The binder covered a stretch of β-sheet on the bacterial protein ApaG, where hydrophobic side chains lay among polar and charged ones, with loops and a short helix at the margins. It was an antibody Fv, made of a heavy chain (HC) and a light chain (LC) variable domain.

Target sequence: MTDETVYERTTEGITVRVLPIFLDEQSEPERGHYLWAYQVLIVNRGARTVQLMRRHWIVTDAFGRVQEVEGEGVVGEQPILAPGAQFDYTSGTPLPTPSGFMGGSYLMRDDTGRELTVAIPTFSLNSPESAGHLH

Starting design: VH: EVQLVESGGGLVQPGGSLRLSCAASGFTSSDPFVHWVRQAPGKGLEWVARINPILGATRYADSVKGRFTISADTSKNTAYLQMNSLRAEDTAVYYCSRYLGFESYSKAVWGQGTLVTVSS VL: DIQMTQSPSSLSASVGDRVTITCRASQDISNEFAWYQQKPGKAPKLLIYSATSLQSGVPSRFSGSRSGTDFTLTISSLQPEDFATYYCQQVSPRGWTFGQGTKVEIK

Here is the predicted structure of the unmutated complex.
Amino acid sequence: MTDETVYERTTEGITVRVLPIFLDEQSEPERGHYLWAYQVLIVNRGARTVQLMRRHWIVTDAFGRVQEVEGEGVVGEQPILAPGAQFDYTSGTPLPTPSGFMGGSYLMRDDTGRELTVAIPTFSLNSPESAGHLH
Amino acid sequence: EVQLVESGGGLVQPGGSLRLSCAASGFTSSDPFVHWVRQAPGKGLEWVARINPILGATRYADSVKGRFTISADTSKNTAYLQMNSLRAEDTAVYYCSRYLGFESYSKAVWGQGTLVTVSS
Amino acid sequence: DIQMTQSPSSLSASVGDRVTITCRASQDISNEFAWYQQKPGKAPKLLIYSATSLQSGVPSRFSGSRSGTDFTLTISSLQPEDFATYYCQQVSPRGWTFGQGTKVEIK
């Protein structure tokens, strides 16, 4: 079952949009293995060029257990976004529960060398098994 | 059943502009990337651009960046390819296609194509 | 960019022959790979998706296989209607790449 809700947040002119998608065929609910893809769009609506340097993800399952993931770039890239430019990618996350949520931030560097933390909107991970909302 | 119909092709002079349309009929999935692919006479297939109409995310081949713009109108189930600064090398049949793709690639649907000829 | 190197560029074969077309990806693409058939004046037709899965309505004489970055389309017994050009494709939401094509001619 596909969640078609788009989540959005803007930090200093950098807009992040996320579309989570439950991967029904790759999930094994009987074994507690639930998998989502998430499609991300990053748009630079600001006046300065920025480069995505690092990502920081915070993943929370239905029992409130938290896992953090941090690393350089996204999908092997550190995209440079001039004013008006965009970059999109797809990645995935597993949960041991049929629902949860994710959020986090990107560390970006602008063309003056200033670093900024761009918020990722918190989004729900829902599956056909879950009926609740954990907003 | 999803069907795709391209339109808007024709003869245009170098430096001109043309807008192609890709109209979908039938209900589609929630993850409906729309692609444009072109084929010059006697040549192979070349990917041009794609859009995620839900996110608004776009991507372009290097050969068309800055000259072509892909867009979509979800209320009309239609994607568009605005082609500016056309060159003779852009002469091709332009196909739209949908290839649904994260978990299992089930069915690619292709239109029949629309011919664009760029000639003096 | 991912390069797809397809071979051969053309071949001639008789009805009933086993035909093999290969395609190599320049990097690992998992099973995000498809085979297409195209007849003159027609849009490409999907044959094989996810590297090995046969598309609905495609005859069982067509099959696909993968070994690492090497992909193979096999036609087990060539038929007269199989005269066409065949293309391999890497499939990615970031952008598609096609092989150069293989023209199959029936003697």

Numbering runs sequentially along each chain, not by an antibody scheme. All structures and outcomes were computed predictions, and none was checked by experiment. Each round edited the current lead, which at first was the starting design.

## Round 1: HC S30D and F102Y

Consider HC S30D with F102Y. In CDR-H1, S30 had grazed target T2, and in CDR-H3, F102 had rested against target I21, L23 and T90. Predicted affinity stayed about level, and neither edit was kept. HC D30 found no steady partner, while Y102 held target I21 and L23 but lost T90. Keeping an aromatic ring probably preserved the useful packing.

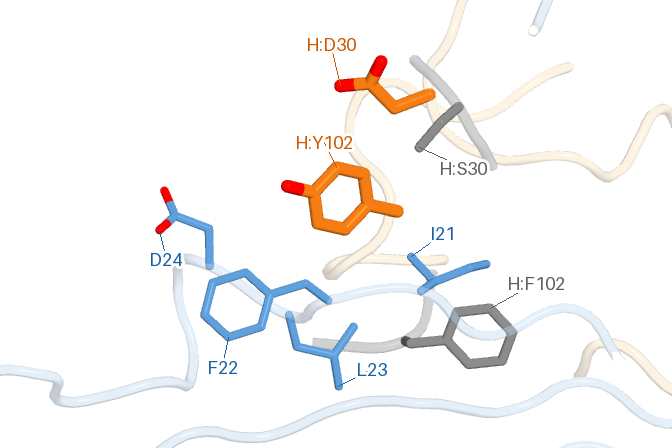
HC F102Y and S30D, with old side chains in gray, new ones in orange, and target I21, F22, L23 and D24 in blue. Each close-up shows one of several predicted models, with close polar atoms joined by dashes; some don't hold up in repeat predictions, and the text doesn't count them.

## Round 2: HC P53I

HC P53I replaced a CDR-H2 proline that had no lasting contact with the target. The variant was predicted to bind better and became the current lead. HC I53 made no steady contact either, so contacts did not explain the gain. Removing proline's backbone constraint may have helped the loop settle.

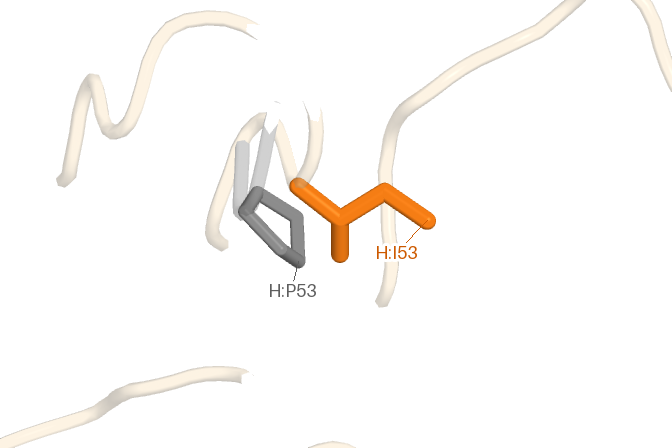
HC P53I, with no target residue near enough to draw.

## Round 3: HC A57V

HC A57V enlarged a CDR-H2 alanine that sat against target L41 and D88. It made the modelled binder far less sticky and was dropped. HC V57 only brushed target Q86 and D88, and the pose shifted. CDR-H3 picked up contacts, but HC L55 lost target V6 and its backbone hydrogen bond to R17. The branched valine was probably too bulky for the space.

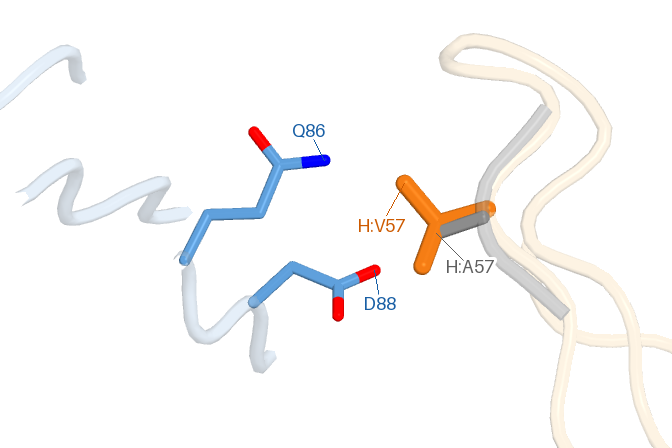
HC A57V with target Q86 and D88.

## Round 4: HC I54V

HC I54V trimmed a carbon from a CDR-H2 residue lying on target L19. The predicted complex held about as well as before, and the current lead stood. HC V54 touched both L19 and E4 of the target, so the smaller hydrophobic side chain apparently sufficed.

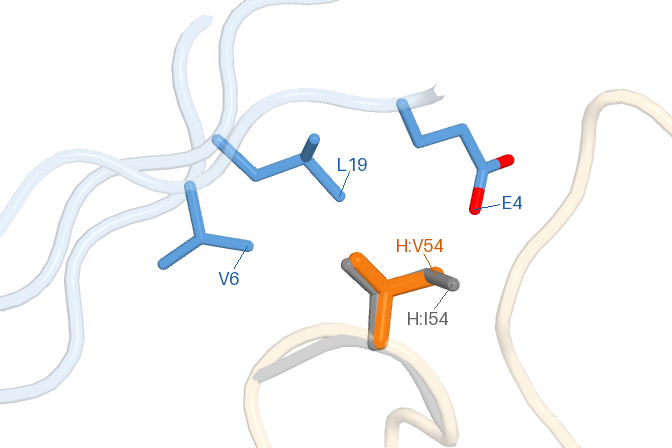
HC I54V with target E4, V6 and L19.

## Round 5: HC L55S

HC L55S changed a CDR-H2 leucine that nestled among target V6, R17, V18, L19, Q39 and V40, with a backbone hydrogen bond to R17. Computed binding was far weaker than in the current lead, and the leucine stayed. The variant could not be placed reliably on the target. Serine was probably too small and polar to cover this patch.

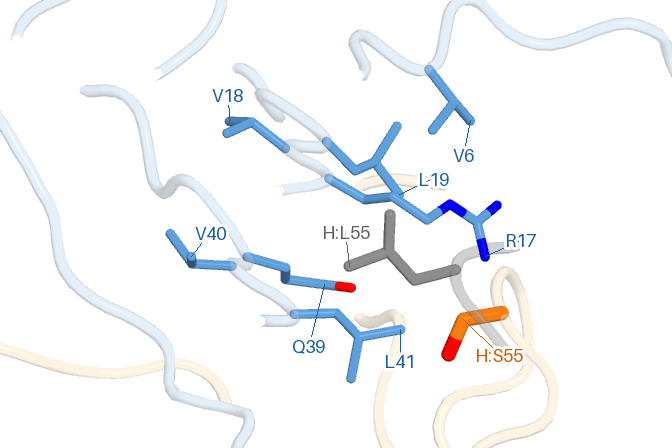
HC L55S with target V6, R17, V18, L19, Q39, V40 and L41.

## Round 6: HC L55V

HC L55V put a shorter hydrophobic residue into that same patch around target V6, L19 and Q39. The predicted binding outlook was strongly negative, and the edit was discarded. The binder took a different pose, with HC V55 merely skimming target D88. Hydrophobicity alone seemed insufficient: valine branches nearer the backbone and lacks leucine's reach.

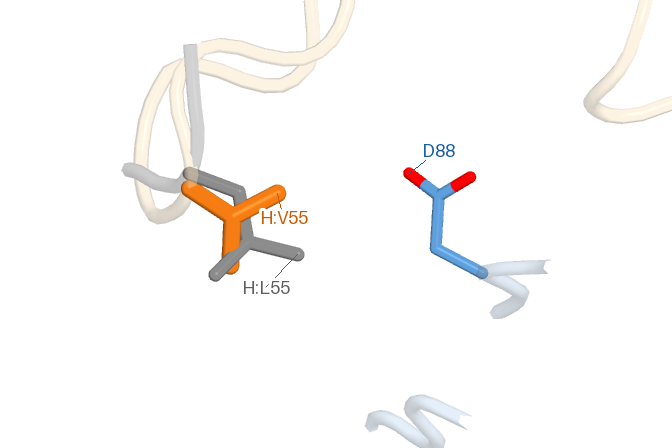
HC L55V with target D88.

## Round 7: LC R94T

Consider LC R94T, which replaced a CDR-L3 arginine salt-bridged to target E77. Predicted affinity fell, so the current lead was unchanged. LC T94 scarcely reached target E77. A short, neutral side chain cannot form the bridge, and losing it with nothing in return was the likely cost.

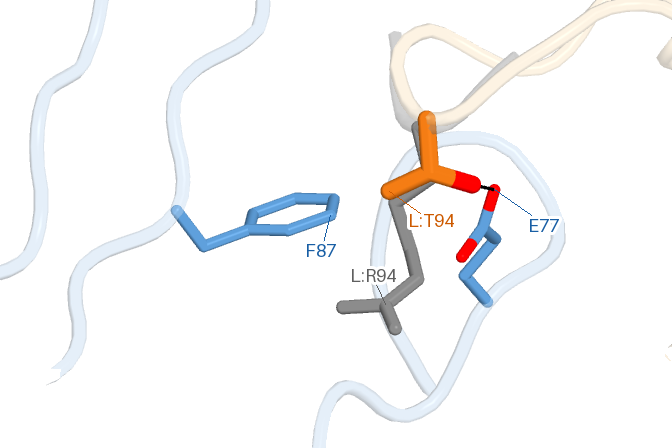
LC R94T with target E77 and F87.

## Round 8: HC I54W and LC R94K

HC I54W altered the residue on target L19, and LC R94K the one paired with target E77. The variant was predicted to bind far worse and was set aside. HC W54 lay against target L19 and Q39, while LC K94 kept the salt bridge and touched target F87. The pose shifted, however, and despite new contacts elsewhere, HC L55 lost target V6 and its hydrogen bond to R17. Tryptophan's bulk may have displaced the loop, though neither edit was tested alone.

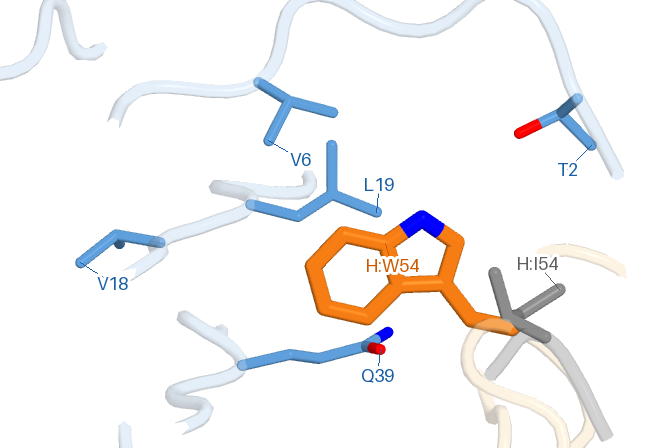
HC I54W with target T2, V6, V18, L19 and Q39.

## Round 9: HC S29A

HC S29A removed the hydroxyl from a CDR-H1 serine with no steady target partner. The modelled complex weakened, and the serine was retained. HC A29 gained contact with target E4 and L19, so the contacts left the loss unexplained.

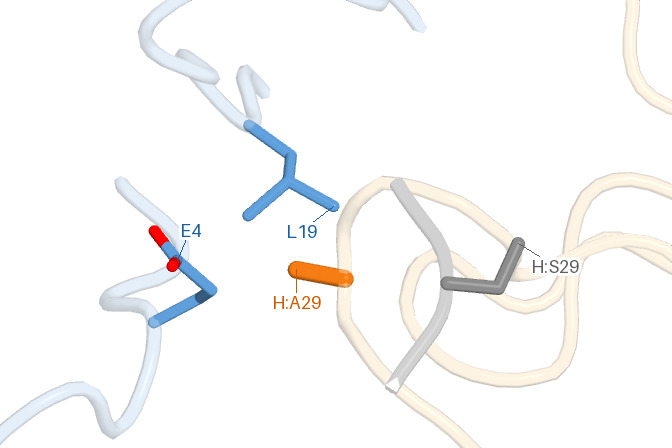
HC S29A with target E4 and L19.

## Round 10: HC F33Y and L55V

HC F33Y changed a CDR-H1 ring resting on target Q39, and HC L55V shortened the leucine among target V6, L19 and their neighbors. Predicted binding was far weaker than in the current lead, and both edits were dropped. No dependable pose emerged. Given round 6, L55V could have accounted for this, leaving the effect of F33Y unknown.

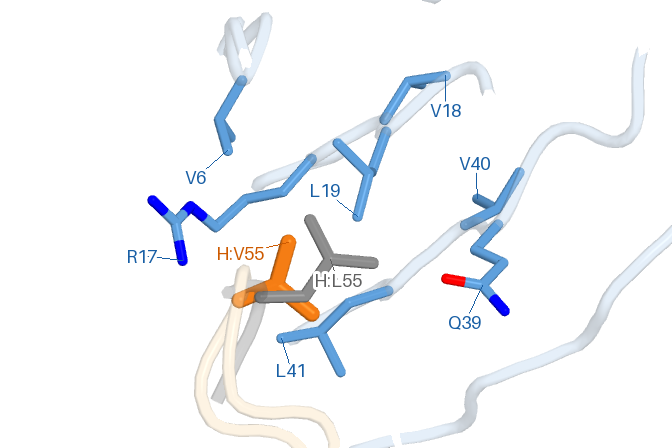
HC L55V with target V6, R17, V18, L19, Q39, V40 and L41.

## Round 11: HC R59T

HC R59T replaced a CDR-H2 arginine that held target D88 by a salt bridge and a hydrogen bond to its backbone. The computed outlook for binding was sharply negative, so the arginine stayed. HC T59 made no steady contact, and the pose shifted, parting HC L55, A57 and T58 from target V6, L41 and Q86, respectively. Arginine's length and charge probably helped anchor the whole loop.

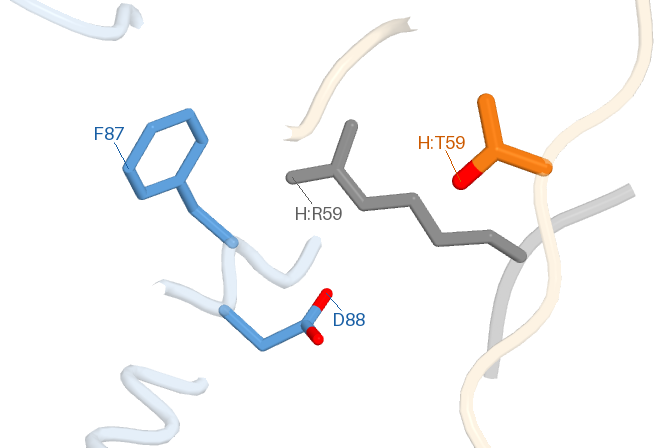
HC R59T with target F87 and D88.

## Round 12: HC E103L and LC R94N

Consider HC E103L with LC R94N. In the current lead, the CDR-H3 glutamate had no steady contact, while the arginine paired with target E77. Predicted affinity rose, and the variant became the current lead, carrying both edits. HC L103 lay against target L23 and made a backbone hydrogen bond to Q26, and HC I54 gained target E4. LC N94 lost the salt bridge and only grazed target D88. The new hydrophobic packing may have outweighed that loss, but neither edit was isolated.

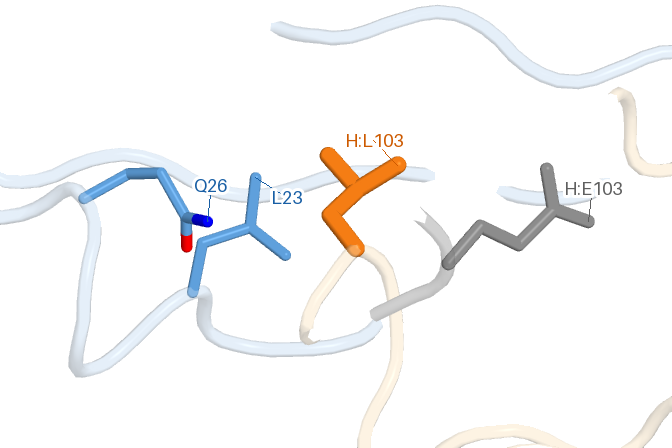
HC E103L with target L23 and Q26.

## Round 13: HC I54R and LC P93G

HC I54R changed the residue on target E4 and L19, and LC P93G a CDR-L3 proline that brushed target T90. The variant was predicted to bind about as well and was not adopted. HC R54 kept both partners, adding a salt bridge to target E4 and a hydrogen bond to its backbone, and HC L55 gained target V18. LC G93 had no steady contact, and HC L103 lost its bond to target Q26. Gains and losses may have cancelled.

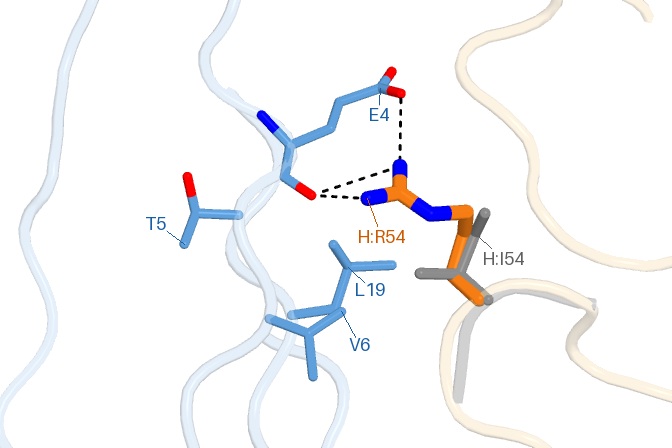
HC I54R with target E4, T5, V6 and L19.

## Round 14: HC N52R and S104L

HC N52R and S104L replaced residues in CDR-H2 and CDR-H3 that hydrogen-bonded to target Q39 and E25, respectively. Together they made the modelled binder less sticky, and neither was kept. HC R52 bonded to target Q39 and T90 and formed a salt bridge with D88, while HC L104 gave up target E25 and hardly met Q26. HC P32 and L55 both lost target L19, and HC L103 lost its bond to target Q26. Crowding by arginine or loss of the serine's hydroxyl could have been responsible.

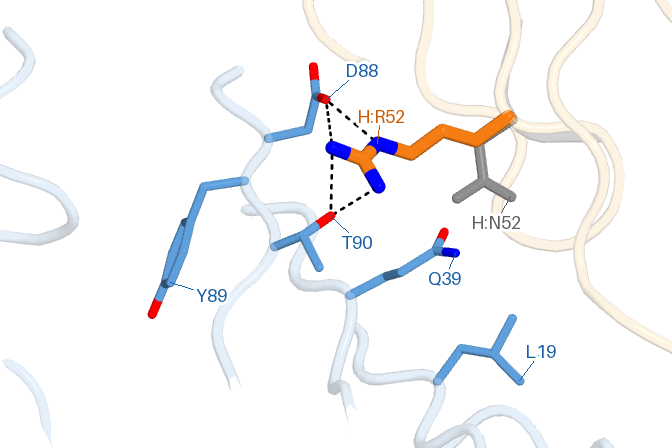
HC N52R with target L19, Q39, D88, Y89 and T90.

## Round 15: HC L55D

HC L55D replaced the leucine that now lay among target V6, R17, L19, Q39 and L41. The predicted complex weakened greatly, and the edit was rejected. No trustworthy pose was found. Burying a charge in this largely hydrophobic patch was probably costly, even with target R17 nearby, and aspartate could not supply leucine's nonpolar bulk.

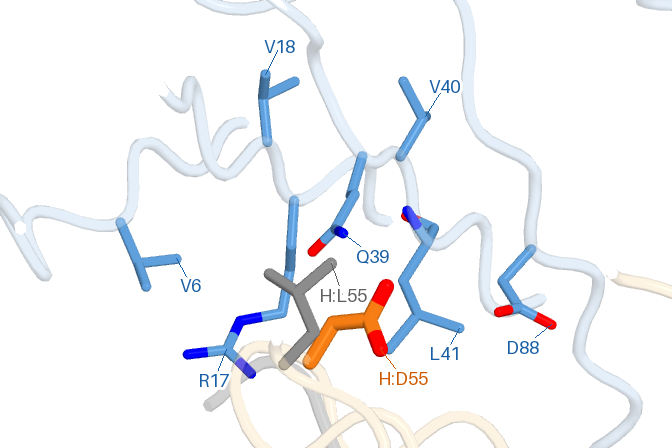
HC L55D with target V6, R17, V18, Q39, V40, L41 and D88.

## Round 16: HC G56L

HC G56L added a side chain to a CDR-H2 glycine that lightly touched target Q86. Computed binding was about as strong as in the current lead, which stood. HC L56 made the same glancing contact, suggesting that its side chain pointed away from the interface.

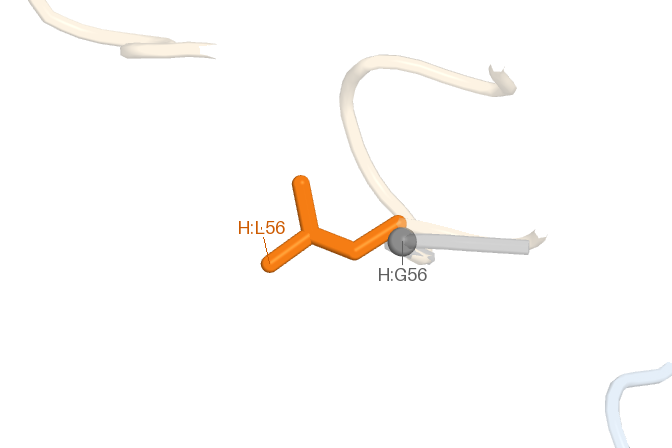
HC G56L, with no target residue near enough to draw.

## Round 17: HC I54V

HC I54V returned, this time with the isoleucine resting on both E4 and L19 of the target. The predicted outlook was roughly neutral, and isoleucine remained. HC V54 kept target L19 but lost E4, suggesting that the latter contact mattered little.

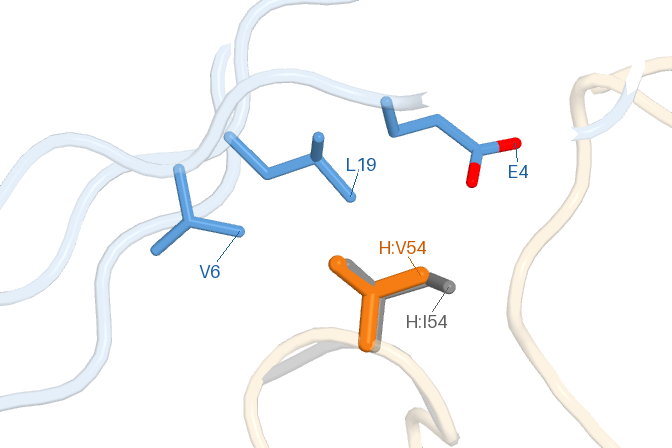
HC I54V with target E4, V6 and L19.

## What the predictions favored

The best design overall carried HC P53I, HC E103L and LC R94N. It was predicted to bind far better than the start, with a confidently modelled interface.

Final design: VH: EVQLVESGGGLVQPGGSLRLSCAASGFTSSDPFVHWVRQAPGKGLEWVARINIILGATRYADSVKGRFTISADTSKNTAYLQMNSLRAEDTAVYYCSRYLGFLSYSKAVWGQGTLVTVSS VL: DIQMTQSPSSLSASVGDRVTITCRASQDISNEFAWYQQKPGKAPKLLIYSATSLQSGVPSRFSGSRSGTDFTLTISSLQPEDFATYYCQQVSPNGWTFGQGTKVEIK

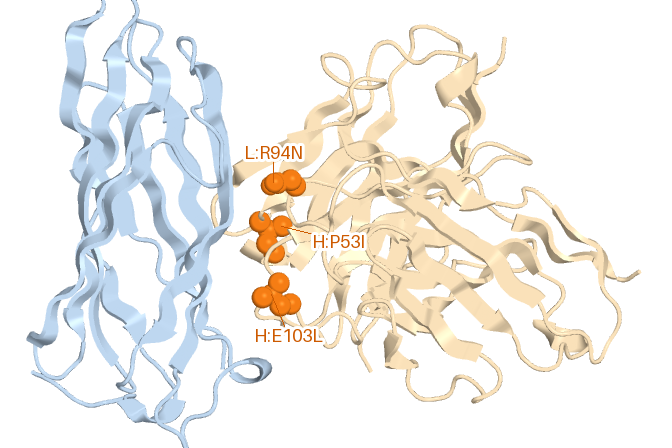
The whole final complex, with the target in pale blue, the binder in pale orange and the side chains changed from the start as orange spheres.

The predictions favored an interface centered on CDR-H2: leucine at HC 55 filling the patch around target V6, L19 and L41, a small alanine at HC 57, and arginine at HC 59 joining HC R50 on target D88. HC N52 and T58 added hydrogen bonds to target Q39 and Q86. HC 54 accepted isoleucine, valine or, in a paired edit, arginine against target L19, and isoleucine outperformed proline at HC 53.

In CDR-H3, the favored design set an aromatic ring at HC 102 on target I21 and L23, leucine at HC 103 on target L23, and serine at HC 104 beside target E25. The leucine came with LC R94N, so the predictions supported them only as a pair.

The predictions argued against smaller, polar or acidic replacements for HC L55, added bulk at HC 57, loss of HC R59 or S29, and giving up the salt bridge to target E77 without compensation. Tryptophan at HC 54 and arginine at HC 52 were suspect too, though seen only in paired edits. New contacts did not rescue any variant that loosened HC L55 from its patch.